Designing a minibinder for a phage integrase SAM-like domain

A tyrosine, its broad ring tipped with a hydroxyl, stands out in a largely helical site on the target, a phage integrase SAM-like domain-containing protein from Flavobacteriales. The sequence used may be a single domain of it. Every structure and every effect on binding here is computed from a model of the interface, and none is measured.

Target: MHTLIPIFQHHNKQMKALVPQEYVPGTLERYETALKHTQEFMKHQYNIDDIPLEDINHAFIMDYDFYLRKERGL

Starting binder, 73 residues: DARRARKFDLFVFYGLAKHAGNQKLINLFRQAILQTFAEDPDDVSDDEVDEMIAGLAPETRRRIREIVREGRQ

Computed backbone of the complex, before any changes:
């Protein structure tokens, strides 16, 4: 069973291992922030720490977009 | 603004789907990117797209550029 967070974490770890050779440090910060927001979103919206890839659908995209707009307003 | 943050997040999720090799999610996020750039084709320039995707693998960046161009047509 594949879930979102380990894939996201693995991607960011690979990116971190290539800084500064292939990526500037600011780029990694943006991806780490995206990971953090994704985790906070899932906890807030669904009360879960991770989500199976099979469960990600259009509603996930819409809910995440709404969550980000709400959080930026706070 | 929120529209630009949405575009960045869509690129990130597309890149993760490619990284995972998950065709369903690749298609889901590709369609979302297409729709976003069809709705607002000039909100984000090609240079800004390149900045947003800089953290993704070269093949993924090339594919995103193609999707963005397709969405703007």
């Amino acid at each position: 069973m594949h879930t979102l967070i380990p894939i996201f974490q693995h991607h960011n770890k690979q990116m971190k291992a290539l800084v500064p050779q292939e990526y500037v440090p600011g780029t990694l910060e943006r991806y780490e922030t995206a990971l953090k927001h994704t985790q906070e979103f899932m906890k807030h919206q669904y009360n879960i720490d991770d989500i199976p890839l099979e469960d990600i659908n259009h509603a996930f995209i819409m809910d995440y977009d709404f969550y980000l707009r709400k959080e930026r307003g706070l | 603004d929120a529209r630009r943050a949405r575009k960045f997040d869509l690129f990130v999720f597309y890149g993760l789907a490619k990284h995972a090799g998950n065709q369903k999610l690749i298609n889901l996020f590709r369609q979302a990117i297409l729709q976003t750039f069809a709705e607002d084709p000039d909100d984000v320039s090609d240079d800004e797209v390149d900045e947003m995707i800089a953290g993704l693998a070269p093949e993924t960046r090339r594919r995103i550029r193609e999707i963005v161009r397709e969405g703007r047509q």

Each step makes substitutions in the reference, meaning the best design so far, and is judged against it.

Is the binder better, worse or equivalent with D9Q? It is predicted to be better, and becomes the reference. Asp9, in the binder's first helix, rests against target Tyr64. Glutamine keeps that contact and adds a hydrogen bond, while binder His19 gains contacts with target His10 and His11. A longer, uncharged side chain probably suits this aromatic neighbour better than a carboxylate.

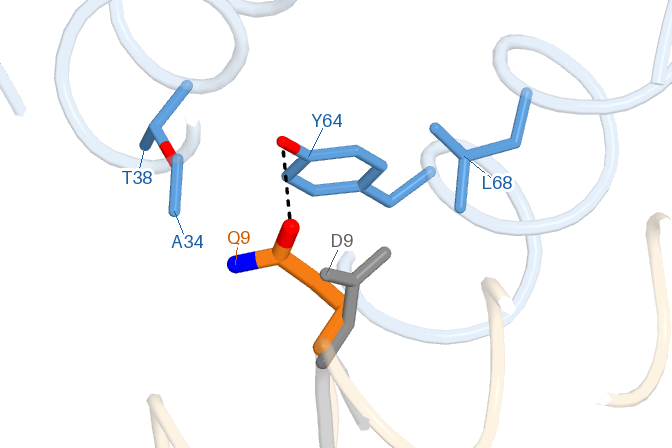
D9Q near target Tyr64 and Thr38, with the old side chain gray, the new one orange and target residues blue. Dashes in these pictures mark polar contacts in a single prediction; the description keeps to bonds found in a majority of the models.

Does L16F reduce affinity? Yes, predicted affinity decreases. Leu16, in the first helix, lies against target Phe8 and His11. The ring also reaches target Ile7, but binder His19 and Ala20 lose their contacts, suggesting that the bulk displaces this end of the helix.

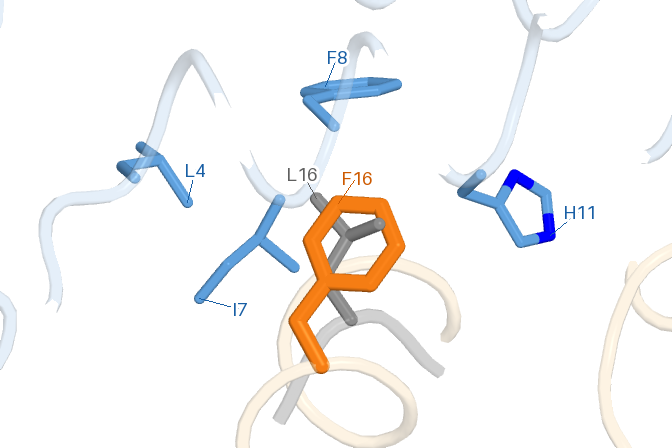
L16F beside target Ile7, Phe8 and His11.

What happens to affinity when F13P, E51D and G55K enter together? Predicted affinity falls sharply, and the model cannot place the binder reliably. In the reference, Phe13 meets target Thr38, Phe60 and Tyr64, while Glu51 in the third helix and Gly55 in the following loop only graze the target. Proline could disrupt the first helix, but the three effects cannot be separated.

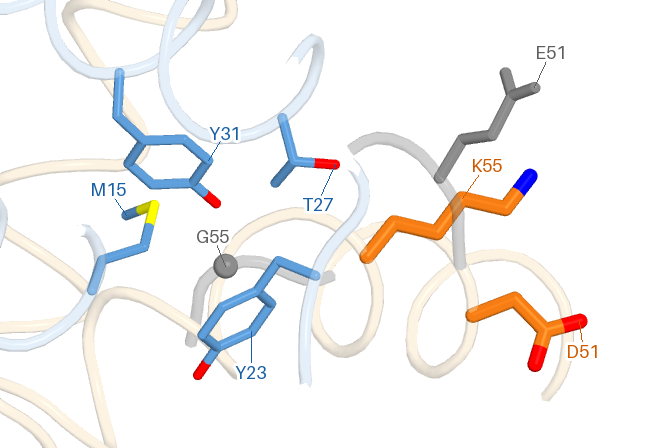
G55K and E51D overlaid on the reference pose, near target Tyr23, Thr27 and Tyr31.

Do R6V, F8Y and F13L give better affinity than the reference has? No, far poorer affinity is predicted, again without a trustworthy binding position. Valine cannot make Arg6's salt bridge to target Asp65, tyrosine adds a hydroxyl where binder Phe8 meets target Arg30 and Tyr31, and leucine removes the Phe13 ring. This step cannot apportion the blame.

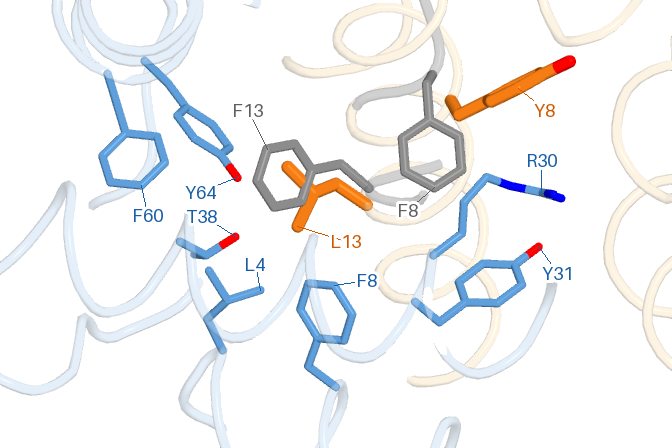
F13L and F8Y with target Arg30, Tyr31, Phe60 and Tyr64.

Does I53L make a better, worse or equivalent binder? A far worse one, by prediction. Ile53, in the third helix, only brushes target Tyr31, and leucine makes no lasting contact. Yet the binder shifts, parting its Arg6, Phe13 and Phe29 from target Asp65, Phe60 and Ile56, respectively. Isoleucine's particular shape may support the binder's own packing.

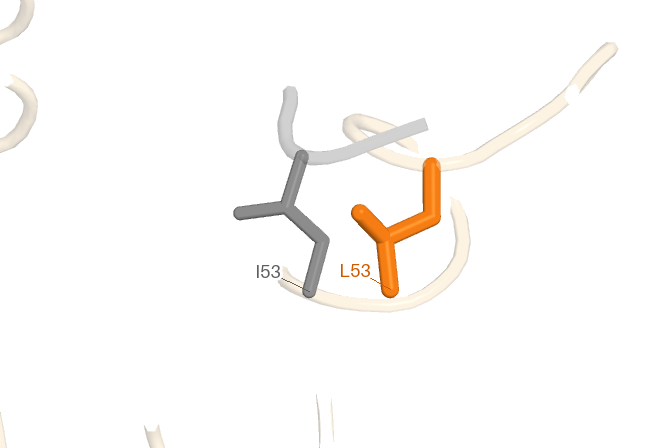
I53L, with the old binder overlaid on the new pose and no target residue near enough to draw.

Does A54S weaken binding? No, predicted affinity is about steady, and alanine stays. Both small side chains, in the third helix, skim target Tyr23 and Thr27, so the added hydroxyl seems to have little to do.

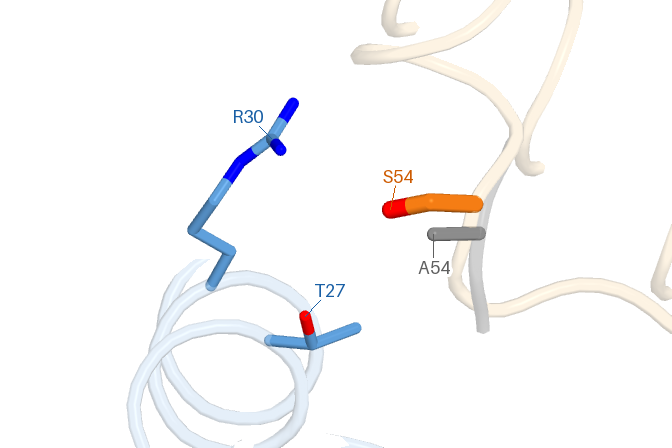
A54S near target Thr27 and Arg30.

What happens to affinity with G55R? It is predicted to fall. Gly55 lies close to target His11, Met15, Tyr23, Thr27 and Tyr31, whereas arginine only grazes Tyr23. Target Tyr31 loses both its hydrogen bond to the backbone of binder Met52 and its contact with binder Leu56. The loop probably needs glycine's smallness or flexibility to approach closely.

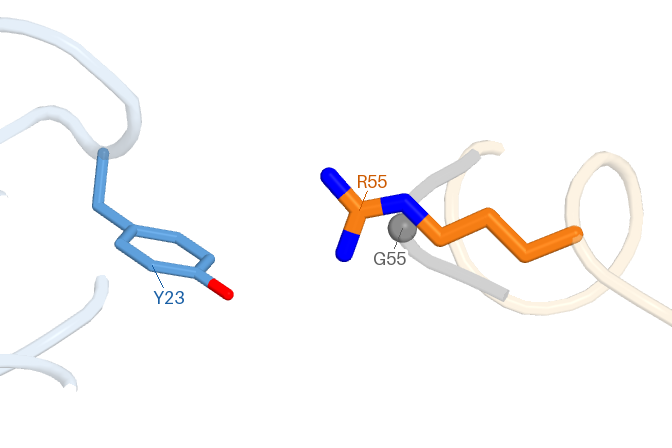
G55R near target Tyr23, with the old binder overlaid on the new pose.

Does A5R improve on the reference's affinity? No, the prediction is far poorer. Ala5, early in the first helix, lightly touches target Leu68 and Leu74, and arginine settles against Leu74. The contacts do not explain so large a loss, though a long, charged side chain may be unwelcome beside leucines.

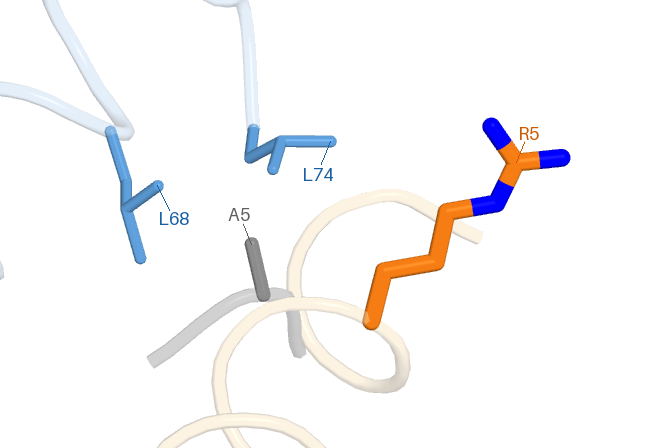
A5R beside target Leu68 and Leu74.

Is the binder better, worse or equivalent with D1L, V12M and A54F? Far worse, the model predicts. Leu1, at the chain's tip, finds no stable partner. Met12 keeps valine's contacts with target Phe8 and Tyr31 and adds Ala34, while Phe54 presses on target Thr27. However, binder Phe13, Phe29 and Met52 all lose contacts. Crowding is plausible, but no single substitution is isolated.

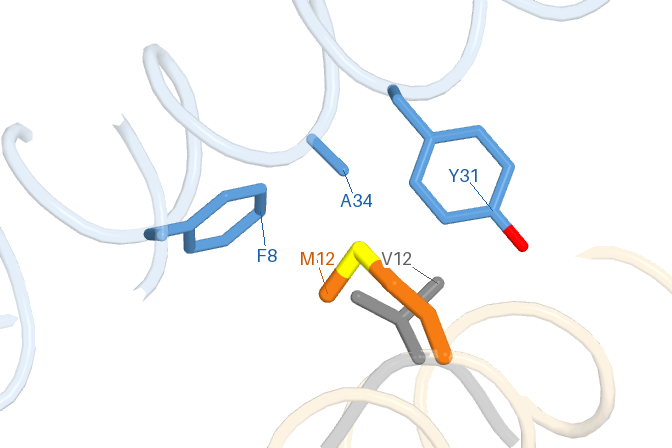
V12M among target Phe8, Tyr31 and Ala34.

Does I53Q reduce affinity? Yes, predicted affinity drops steeply. Glutamine loses isoleucine's faint touch on target Tyr31, and the first helix gives up packing against target Phe60, Tyr64 and Asp65. Since a greasy and a polar replacement both fare badly, Ile53 probably has a shape-specific structural role.

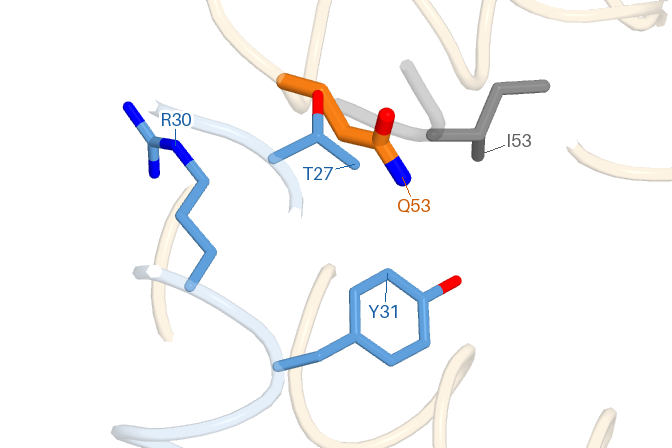
I53Q near target Thr27, Arg30 and Tyr31, with the old binder overlaid on the new pose.

What happens to affinity when H19E is introduced? Predicted affinity rises, making this the new reference. His19, late in the first helix, hydrogen-bonds to target His10 and leans on His11. Glutamate both leans on and hydrogen-bonds to His11, which also gains a bond to the backbone of binder Gly55. A carboxylate is a good partner for a histidine NH, which may explain the gain.

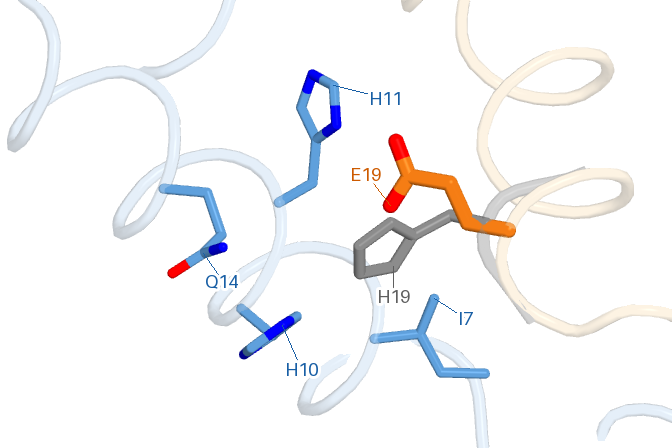
H19E beside target His10, His11 and Gln14.

Does L25R give better affinity than the reference has? No, predicted affinity is poorer. Leu25, in the second helix, sits against target Leu53 and Ile56. Arginine keeps those contacts, hydrogen-bonds to the nearby target backbone and forms a salt bridge with target Glu54, while binder Leu28 loses target His58. The new bonds may not repay the cost of putting a charge in a hydrophobic spot.

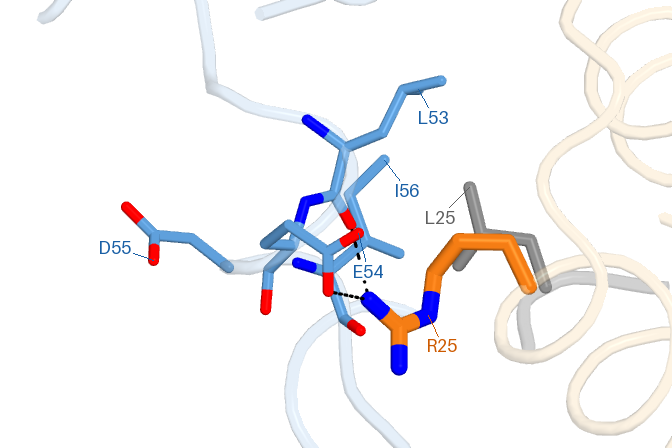
L25R beside target Leu53, Glu54 and Ile56.

Do D1S, Q9I and K24R make a better, worse or equivalent binder? A better one is predicted, and all three pass into the reference. Position 1 stays free of lasting contacts. Ile9 still lies on target Tyr64 but gives up glutamine's hydrogen bonds to it and to Thr38, so these appear dispensable. In the second helix, Lys24 has no steady partner in the preceding model, whereas arginine bonds to the backbone of target Leu53, Glu54 and Ile56. Credit belongs to the group.

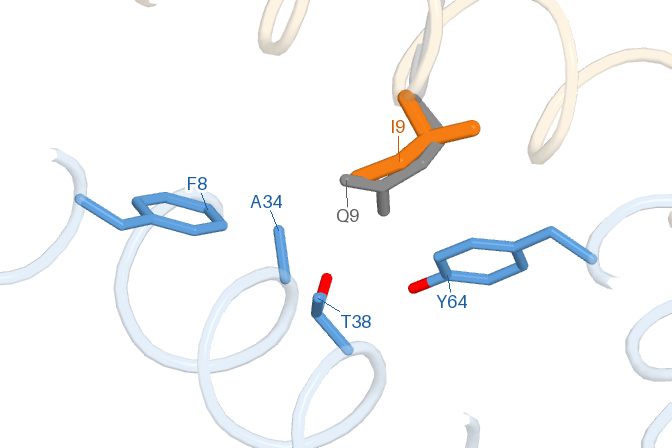
Q9I near target Ala34, Thr38 and Tyr64.

Do I9S, F13I and L56M reduce affinity? Yes, the model predicts a decrease. Ser9 still meets target Tyr64, and Met56 meets target Tyr31 as leucine does. Ile13 only skims target Phe60 and Tyr64, losing Leu4 and Thr38, and binder Gly55 loses its backbone bonds to target His11 and Tyr31. Thinner packing and a loosened loop could both contribute.

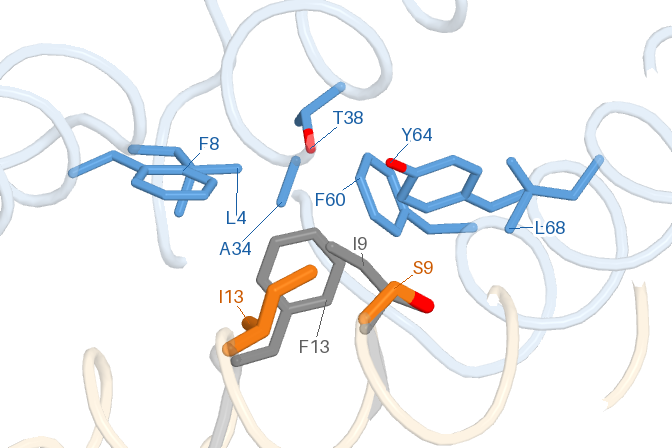
F13I and I9S near target Leu4, Thr38, Phe60 and Tyr64.

What happens to affinity with E19V, L28A and L56E? It falls in the prediction. Val19 cannot hydrogen-bond to target His11. Leu28, in the second helix, spans target Ile56, Asn57, His58 and Ile61, while alanine hardly reaches Ile61. Glu56 adds hydrogen bonds to target His11 and Tyr31, which apparently do not make up for the losses, although its own effect is unknown.

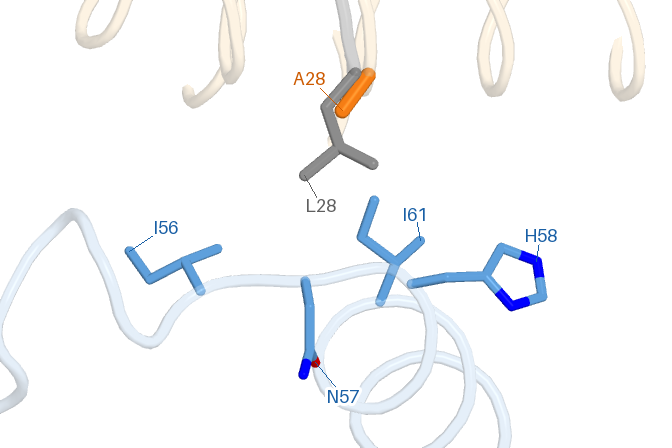
L28A facing target Ile56, Asn57, His58 and Ile61.

Does F8L give better affinity than the reference has? No, predicted affinity is about equal, so binder Phe8 stays. Leucine keeps the contact with target Arg30 but loses Tyr31 and Ala34. A new bond from the backbone of binder Glu51 to target Arg30 may compensate.

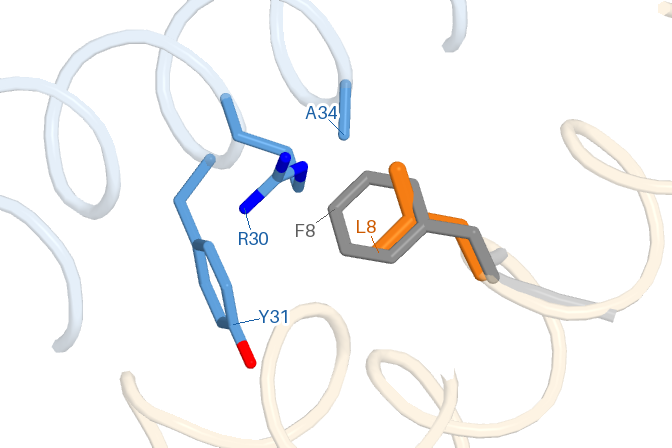
F8L beside target Arg30, Tyr31 and Ala34.

Is the binder better, worse or equivalent with F13L alone? Roughly equivalent, by prediction, and the reference is unchanged. Phe13 reaches target Leu4, Thr38, Phe60 and Tyr64, while leucine retains only Leu4. The ring seems less essential than its contacts imply. This also suggests that F13L alone does not account for the earlier collapse with R6V and F8Y, though the background differs.

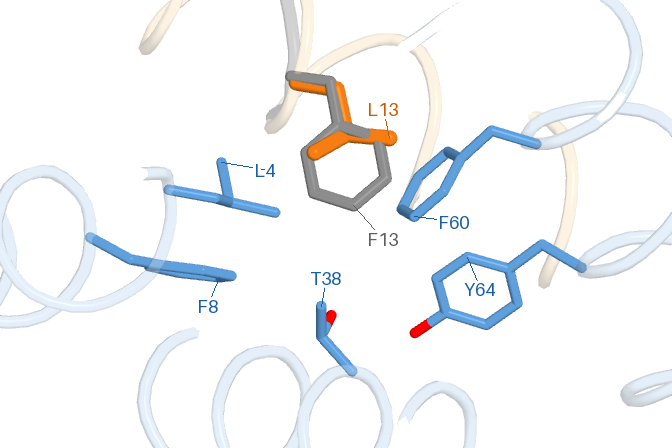
F13L among target Leu4, Thr38, Phe60 and Tyr64.

Does F13M reduce affinity? No, predicted affinity seems steady, and phenylalanine is kept. Methionine touches target Leu4 and Thr38 but not Phe60 or Tyr64. A flexible hydrophobic side chain appears to fill this space adequately.

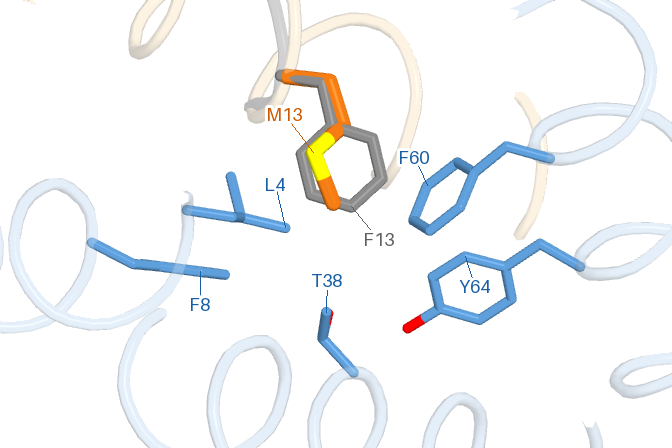
F13M among target Leu4, Thr38, Phe60 and Tyr64.

The best design overall carries D1S, D9I, H19E and K24R. It is predicted to bind far better than the starting binder, with a confidently modelled interface.

Final binder: SARRARKFILFVFYGLAKEAGNQRLINLFRQAILQTFAEDPDDVSDDEVDEMIAGLAPETRRRIREIVREGRQ

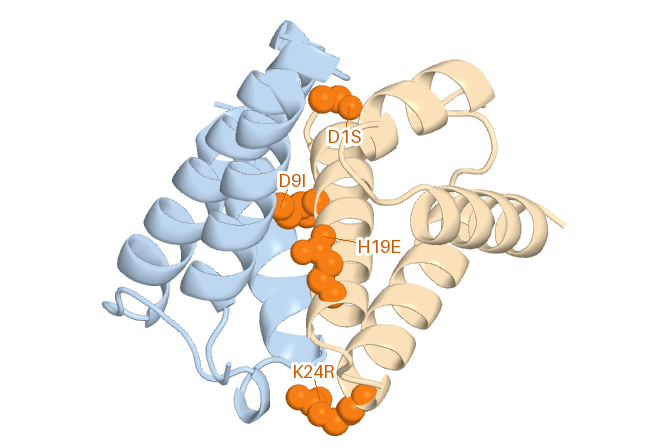
The final complex, with the target pale blue, the binder pale orange and side chains that differ from the start as orange spheres.

What does this target want from a binder? The predictions favor a hydrophobic face on the first helix, formed by positions 8, 9, 12, 13 and 16, against target Phe8, Tyr31, Phe60 and Tyr64. Position 8 accepts phenylalanine or leucine, and position 13 accepts either of these or methionine. Position 9 fares better with glutamine than aspartate, and holds isoleucine in the best design. Position 16 prefers leucine to a ring. On the second helix, Leu25, Leu28 and Phe29 cover the patch around target Ile56 and Ile61.

Around this core, the favored design places binder Glu19 at target His11, Arg6 at target Asp65 and Arg24 along the target backbone, though only Glu19 is tested alone. It keeps Gly55 in the loop that hugs target Tyr31, and Ile53 just before it. The predictions disfavor arginine at binder positions 5, 25 and 55, and leucine or glutamine at 53. Extra contacts are no guarantee of a gain, and residues that scarcely touch the target can be among the most sensitive.